# Side-chain swaps in a minibinder against a Trichinella cystatin domain protein

A tyrosine near the C-terminus was the only aromatic residue at the site studied on the target, a cystatin domain-containing protein from Trichinella. It lay on a surface of strands that also carried leucines and acidic side chains.

Target sequence: MQALAAFIFLFMAVMPEINAESSALDEAKDYIYQSDLQSGKGYFRRVLDVNEVDRSEGLSLTIDALSTTCLVSSEISLEQVYSDECPITKVEYDEIECHLKLDHSKTGQMECTYYGA

Starting 73-residue minibinder: NPSPEERERAEAYRRQRYERLRRKMLAAIPAAGSPDAERRLRELLERFERAIAAGQPKGLYSATLREFLDILQ

The predicted pose of the binder on its target:
């Protein structure tokens, strides 16, 4: 008990200054990556930025994204999608805007629009 | 071939995205962490506005956004 209590105290003392690590950007990256994996087709998409972040009813935001050159595969990790292995494609129709709404349970929906020409 | 209504809607969306990006850059300038970052933001905004005036080349939004984020690091 003494050693466990001391460990917990030290751990809590080190961590109290850390707020929630998950940023809206990180949540959007996770969501789009999982959505791409679940679709099983097309190219992985990178999130560049998020806009209009609203956390009053969970998480609501607008996502700026671009397609990568990497075909969706379970062999490719989130980190790899954001590495030089999966560069952004420079196709003329590659402006993607997604609207994401998540409830407090992280269950949600996303609708994406591809802008071209 | 898109209808006139579809073209108008697409153009309105493009203007909305440009206005949003313009506002982000304008807000970032007084919040810049260094004089170099402030200068780069102002130069980027000027290039963005010039490109819009010159006909809005394809990929302008995403290219400008990427440079903006690079400046902010």
């Amino acid at each position: 008990m003494q050693a466990l209590a001391a460990f917990i105290f030290l751990f809590m003392a080190v961590m109290p200054e850390i707020n929630a690590e998950s940023s809206a950007l990180d949540e959007a990256k996770d969501y789009i990556y999982q959505s791409d994996l679940q679709s099983g087709k097309g190219y992985f998409r990178r999130v560049l930025d998020v806009n209009e972040v609203d956390r009053s009813e969970g998480l609501s935001l607008t996502i700026d994204a671009l397609s990568t050159t990497c075909l969706v595969s379970s062999e490719i990790s989130l980190e790899q999608v954001y590495s030089d292995e999966c560069p952004i494609t420079k196709v003329e129709y590659d402006e993607i805007e997604c609207h994401l709404k998540l409830d407090h349970s992280k269950t949600g929906q996303m609708e994406c629009t591809y802008y071209g020409a | 071939n898109p209808s006139p209504e579809e073209r108008e809607r697409a153009e309105a969306y493009r203007r909305q995205r440009y206005e949003r990006l313009r506002r982000k850059m304008l807000a970032a300038i007084p919040a810049a962490g260094s004089p170099d970052a402030e200068r780069r933001l102002r130069e980027l905004l000027e290039r963005f506005e010039r490109a819009i005036a010159a006909g809005q080349p394809k990929g302008l939004y995403s290219a400008t956004l990427r440079e903006f984020l690079d400046i902010l690091q």

All structures and outcomes came from computational prediction, and binding was never measured. Each mutant was made from the incumbent, the best design at that point, and compared with it.

## Y13S

Binder Y13, in helix 1, rested against target Y115. The predicted outcome of Y13S was a gain in binding, and the mutant became the incumbent. S13 formed a hydrogen bond to Y115, as did binder R17. The smaller side chain may have let polar groups approach the target tyrosine more closely.

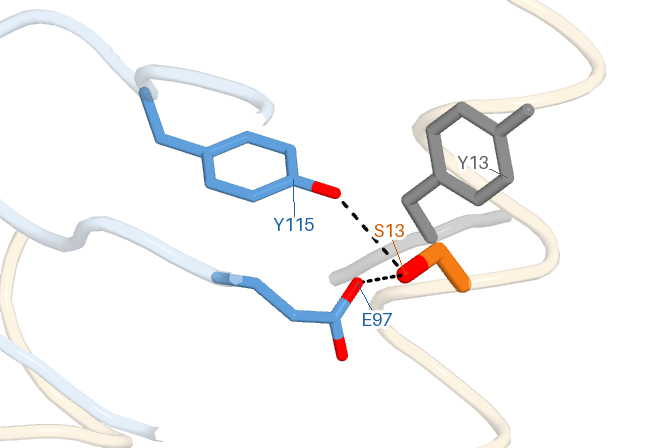
Y13S near target E97 and Y115, with the old side chain in gray, the new one in orange and target residues in blue. Throughout, dashed lines are the polar contacts of just the one model drawn; the text follows the consensus of the predictions, so the two can differ.

## K24E

Binder K24, further along helix 1, made a salt bridge with target D49 and a hydrogen bond to target N51. The predicted effect of K24E was much weaker binding, and the swap was dropped. The mutant could not be placed reliably on the target, plausibly because a carboxylate facing D49 turned attraction into repulsion.

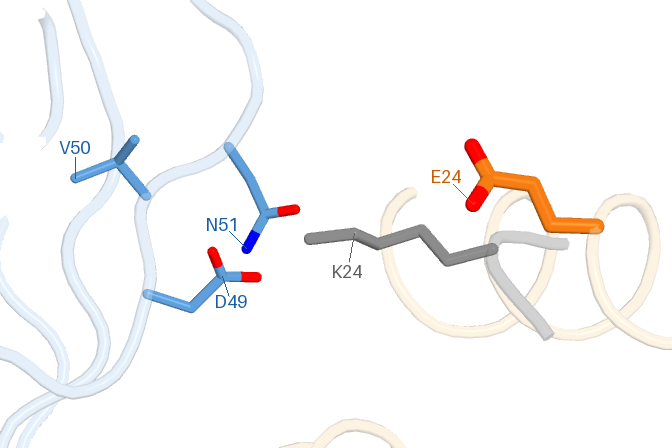
K24E near target D49, V50 and N51.

## R17F

Binder R17, in helix 1, paired with the charge of target E95, lay against E97 and Y115, and hydrogen-bonded to that tyrosine. For the R17F mutant, binding was expected to be far weaker than the incumbent's, so arginine stayed. No dependable binding arrangement emerged, suggesting that this incumbent relied on the arginine's polar contacts.

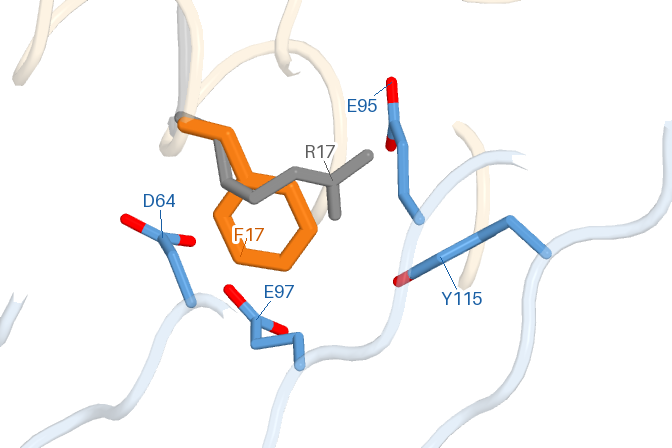
R17F overlaid on the earlier design's pose, with target D64, E95, E97 and Y115.

## R14L

Binder R14, in helix 1, had no consistent contact with the target. With R14L installed, the design was predicted to be an inferior binder and was set aside. Leucine likewise found no stable partner, and the hydrogen bond from binder S13 to target Y115 disappeared. The effect may have been indirect, since contacts at position 14 did not explain it.

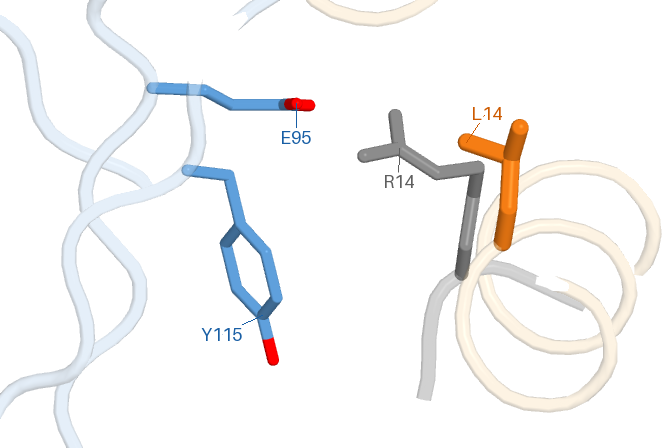
R14L near target E95 and Y115.

## L65D

Binder L65, in helix 3, sat against target L48, D49 and D64. Introducing L65D gave much looser modelled binding, and leucine was retained. The complex had no well-defined geometry. Aspartate probably gave up nonpolar contact with L48 while bringing a negative charge close to the target's aspartates.

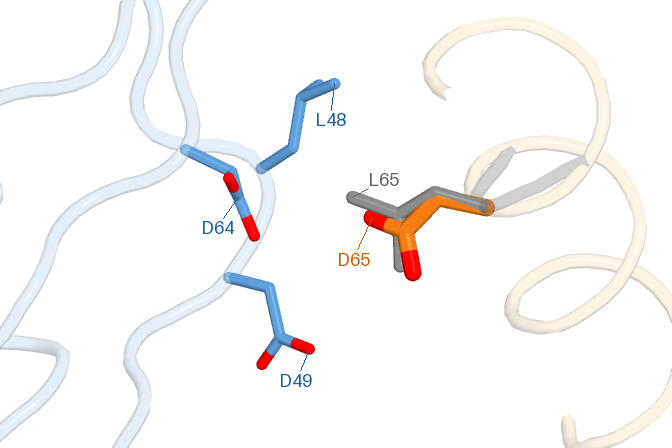
L65D overlaid on the earlier design's pose, with target L48, D49 and D64.

## R66Y

Binder R66, in helix 3, lay near target K90, which was also positively charged. R66Y showed a loss in computed affinity and was not kept. Tyrosine touched target I88, but binder R20 lost its salt bridge with target E52. Removing the like charge was not enough, perhaps because accommodating the ring shifted the binder.

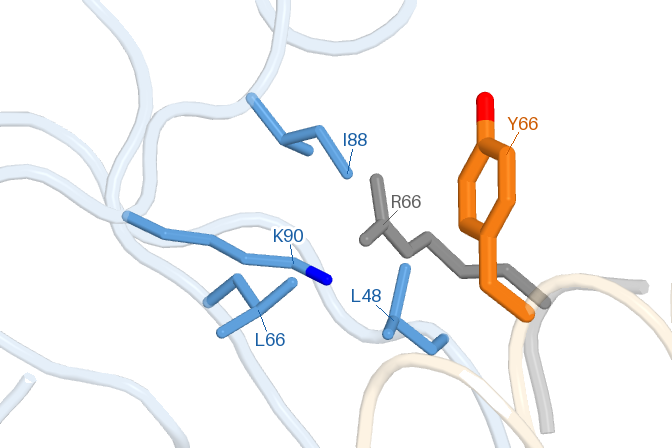
Binder swap R66Y near target L48, L66, I88 and K90.

## L65N

This swap put a neutral amide where binder L65 met target L48, D49 and D64. The predicted outcome of L65N was a large loss of binding, leaving the incumbent unchanged. The mutant's position on the target was uncertain. Because uncharged asparagine also fared badly, the loss of leucine's hydrophobic surface was a likelier common cause than charge repulsion alone.

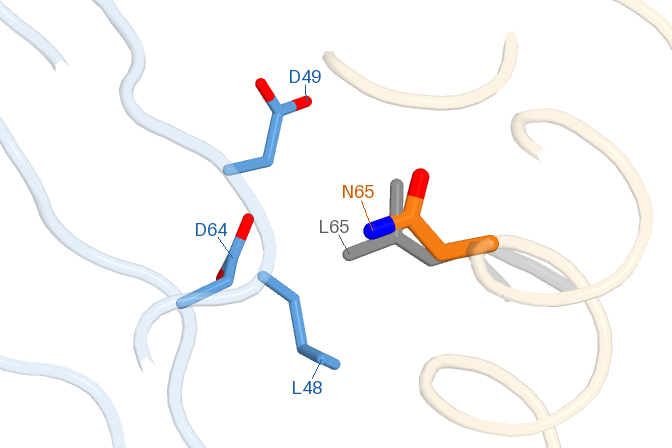
L65N overlaid on the earlier design's pose, with target L48, D49 and D64.

## R66L

Here leucine replaced binder R66, the arginine close to target K90. The predicted effect of R66L was much stronger binding, and Y13S+R66L became the incumbent. The leucine nestled against target L48 and I88, although binder S13 lost its hydrogen bond to target Y115 and binder L69 its contact with target D49. Leucine probably relieved the repulsion and covered a hydrophobic patch without the bulk of tyrosine.

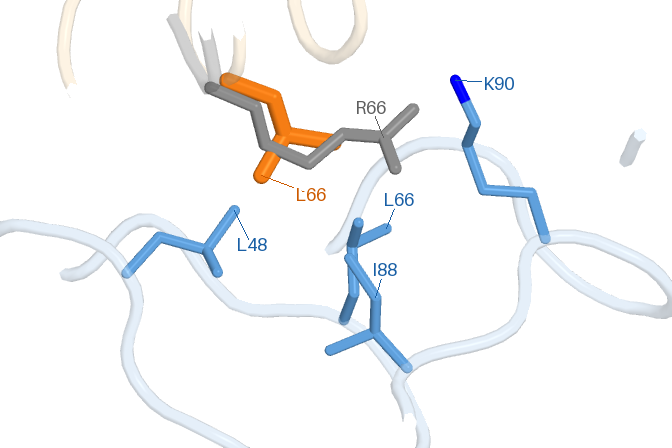
Binder swap R66L near target L48, L66, I88 and K90.

## L66F

Binder L66 was in contact with target L48 and I88. For the L66F mutant, binding was expected to be far weaker than the incumbent's, and the swap was discarded. No reliable complex was obtained. Together with the tyrosine result, this suggested that the patch suited a branched aliphatic side chain better than a large, rigid ring.

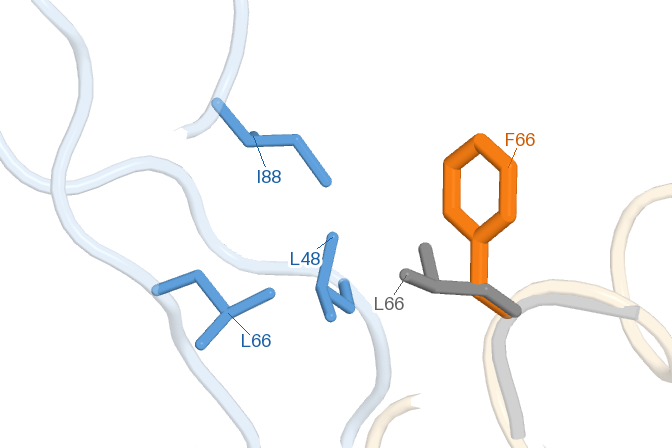
Binder swap L66F near target L48, L66 and I88.

## K58A

Binder K58, in a loop, hydrogen-bonded to the backbone of target G116 and leaned on A117. With K58A installed, the design was modelled as an inferior binder, so lysine remained. Alanine only grazed target D94, and binder R20 lost its hydrogen bond to target N51. A methyl group was presumably too short to reach the target's C-terminus.

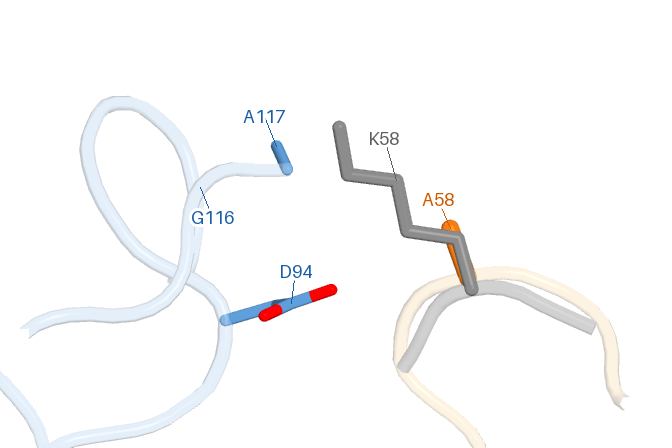
K58A near target D94, G116 and A117.

## Y61W

Binder Y61, in helix 3, lay against target D64 and E95 and hydrogen-bonded to D64. Introducing Y61W gave looser predicted binding, and the incumbent stood. Tryptophan kept the packing but not the hydrogen bond. Binder S13 regained its bond to target Y115, while binder R17 lost a salt bridge with target E97 and binder R20 its bond to target N51. The tyrosine hydroxyl probably reached D64 in a way the indole could not.

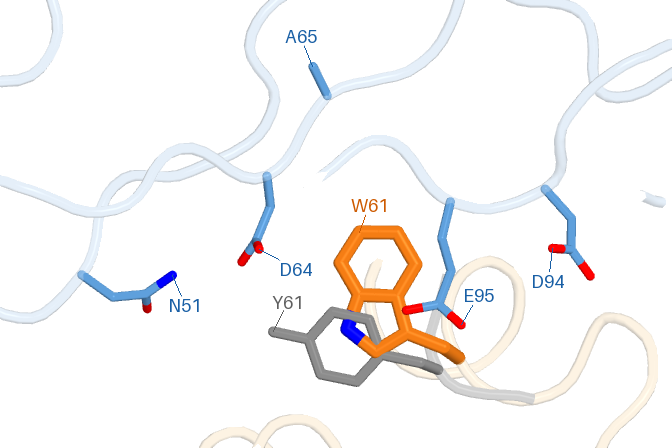
Y61W near target N51, D64, A65, D94 and E95.

## L65D on Y13S+R66L

L65D was repeated in the newer incumbent, where binder L65 touched target L48 and D64. The mutant showed a large loss in computed affinity and was rejected. Its placement was again unresolved, so the neighboring leucine at binder position 66 apparently could not offset an acid here.

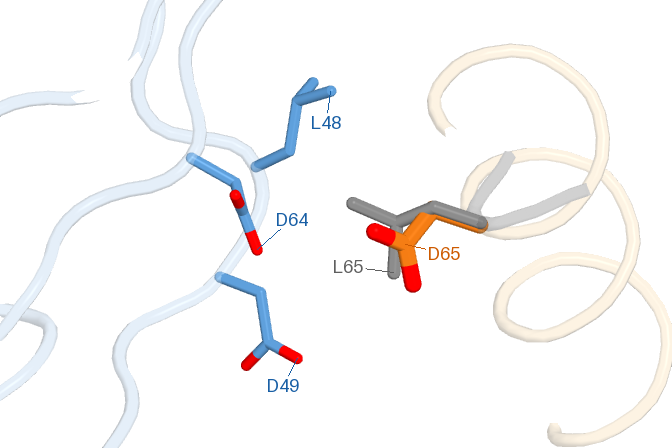
L65D overlaid on the earlier design's pose, with target L48, D49 and D64.

## K58M

Methionine replaced binder K58, which contacted target A117 and the G116 backbone. The predicted outcome of K58M was a loss of binding, and it was not carried forward. Methionine preserved the A117 contact but lacked the backbone hydrogen bond. The links from binder R17 to target E97 and from binder R20 to target N51 also disappeared. Length alone seemed insufficient, pointing to a role for lysine's charged amine.

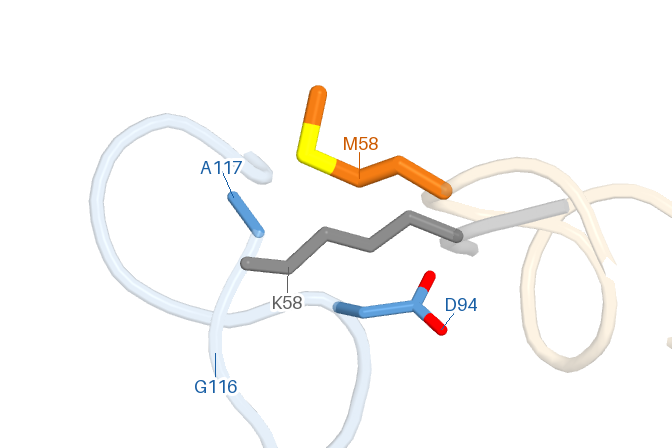
K58M near target D94, G116 and A117.

## K24M

Binder K24 held a salt bridge with target D49 and hydrogen bonds to target N51 and the V50 backbone. The predicted effect of K24M was much weaker binding, so lysine was kept. The mutant adopted no trustworthy orientation. With both a neutral and an acidic replacement faring so poorly, the amine's interactions were probably what mattered.

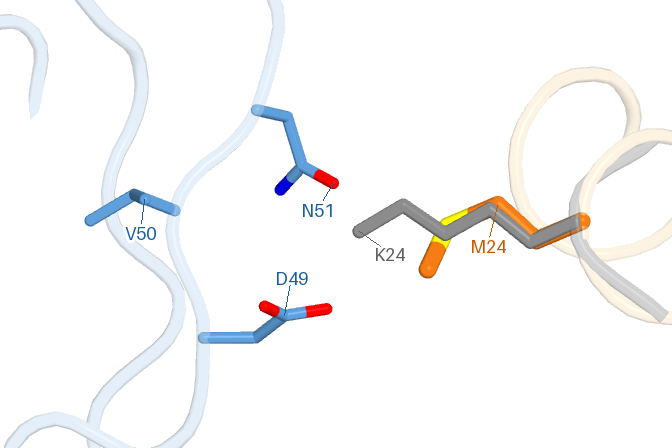
K24M overlaid on the earlier design's pose, with target D49, V50 and N51.

## R17F on Y13S+R66L

R17F was repeated in the newer incumbent, where binder R17 formed salt bridges with target E95 and E97, lay against E97 and Y115, and hydrogen-bonded to Y115. For this mutant, binding was expected to be stronger than the incumbent's, and the swap was adopted.

F17 rested on target E95 and Y115. Binder S13 gained contact with target Y115, binder S62 with target K90, and binder Y61 a backbone hydrogen bond to target D94. Hydrogen bonds were lost from binder R20 to target N51, from the binder G59 backbone to D94, and from S62 to the D94 backbone.

Only R66L distinguished this mutant from the earlier R17F. Firmer anchoring by helix 3 may have allowed helix 1 to trade salt bridges for aromatic packing.

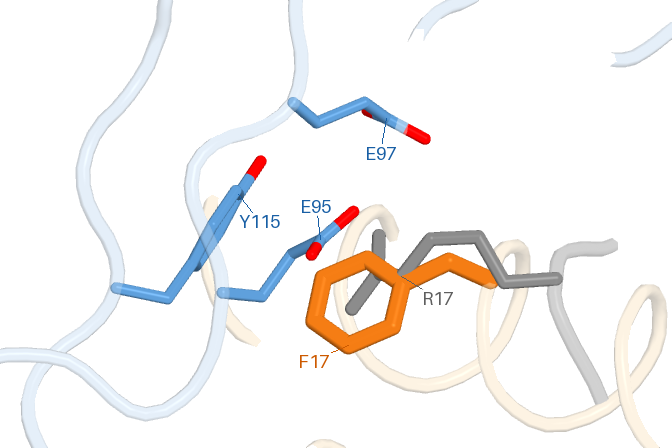
R17F near target E95, E97 and Y115.

## F17P

Binder F17 lay against target E95 and Y115. With F17P installed, the design was predicted to be an inferior binder, and phenylalanine stayed. Proline touched only Y115. Binder R20 gained contact with target E97, and binder K24 gained packing with target N51 and a salt bridge with target D64. However, binder S13 parted from Y115 and binder L66 from target K90. Proline offered less surface and, lacking a backbone NH, may have distorted helix 1.

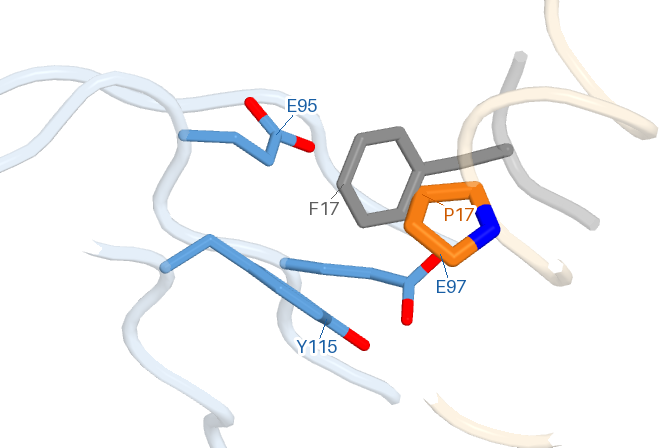
F17P near target E95, E97 and Y115.

## Y13S+R17F+R66L

The best design overall carried Y13S+R17F+R66L. It was predicted to bind far better than the starting design, and its interface was modelled with confidence.

Final sequence: NPSPEERERAEASRRQFYERLRRKMLAAIPAAGSPDAERRLRELLERFERAIAAGQPKGLYSATLLEFLDILQ

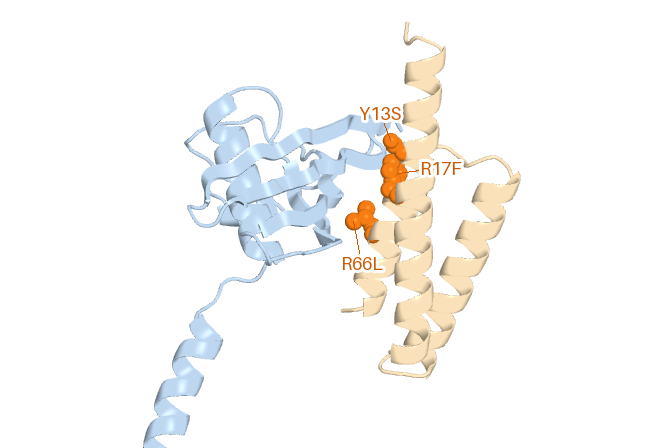
The whole final complex, with the target in pale blue, the binder in pale orange and side chains that differ from the start as orange spheres.

The predictions favored an aliphatic patch on binder helix 3, where L65, L66 and L69 gathered around target L48. Beside it they favored specific hydrogen-bond donors: binder K24 for target D49 and N51, binder Y61 for target D64, and binder K58 near the target's C-terminus. Binder R14 and R20 met the target's acidic residues in the final model, although R20 was never varied. Against target Y115, the preference was for a small serine at binder position 13 and for phenylalanine at 17, the latter only once position 66 held leucine.

On the binder, the predictions weighed most heavily against a polar or acidic residue at 65, loss of the lysine at 24, and phenylalanine at 66. They also disfavored arginine or tyrosine at 66, tryptophan at 61, proline at 17, and nonpolar replacements at 14 and 58.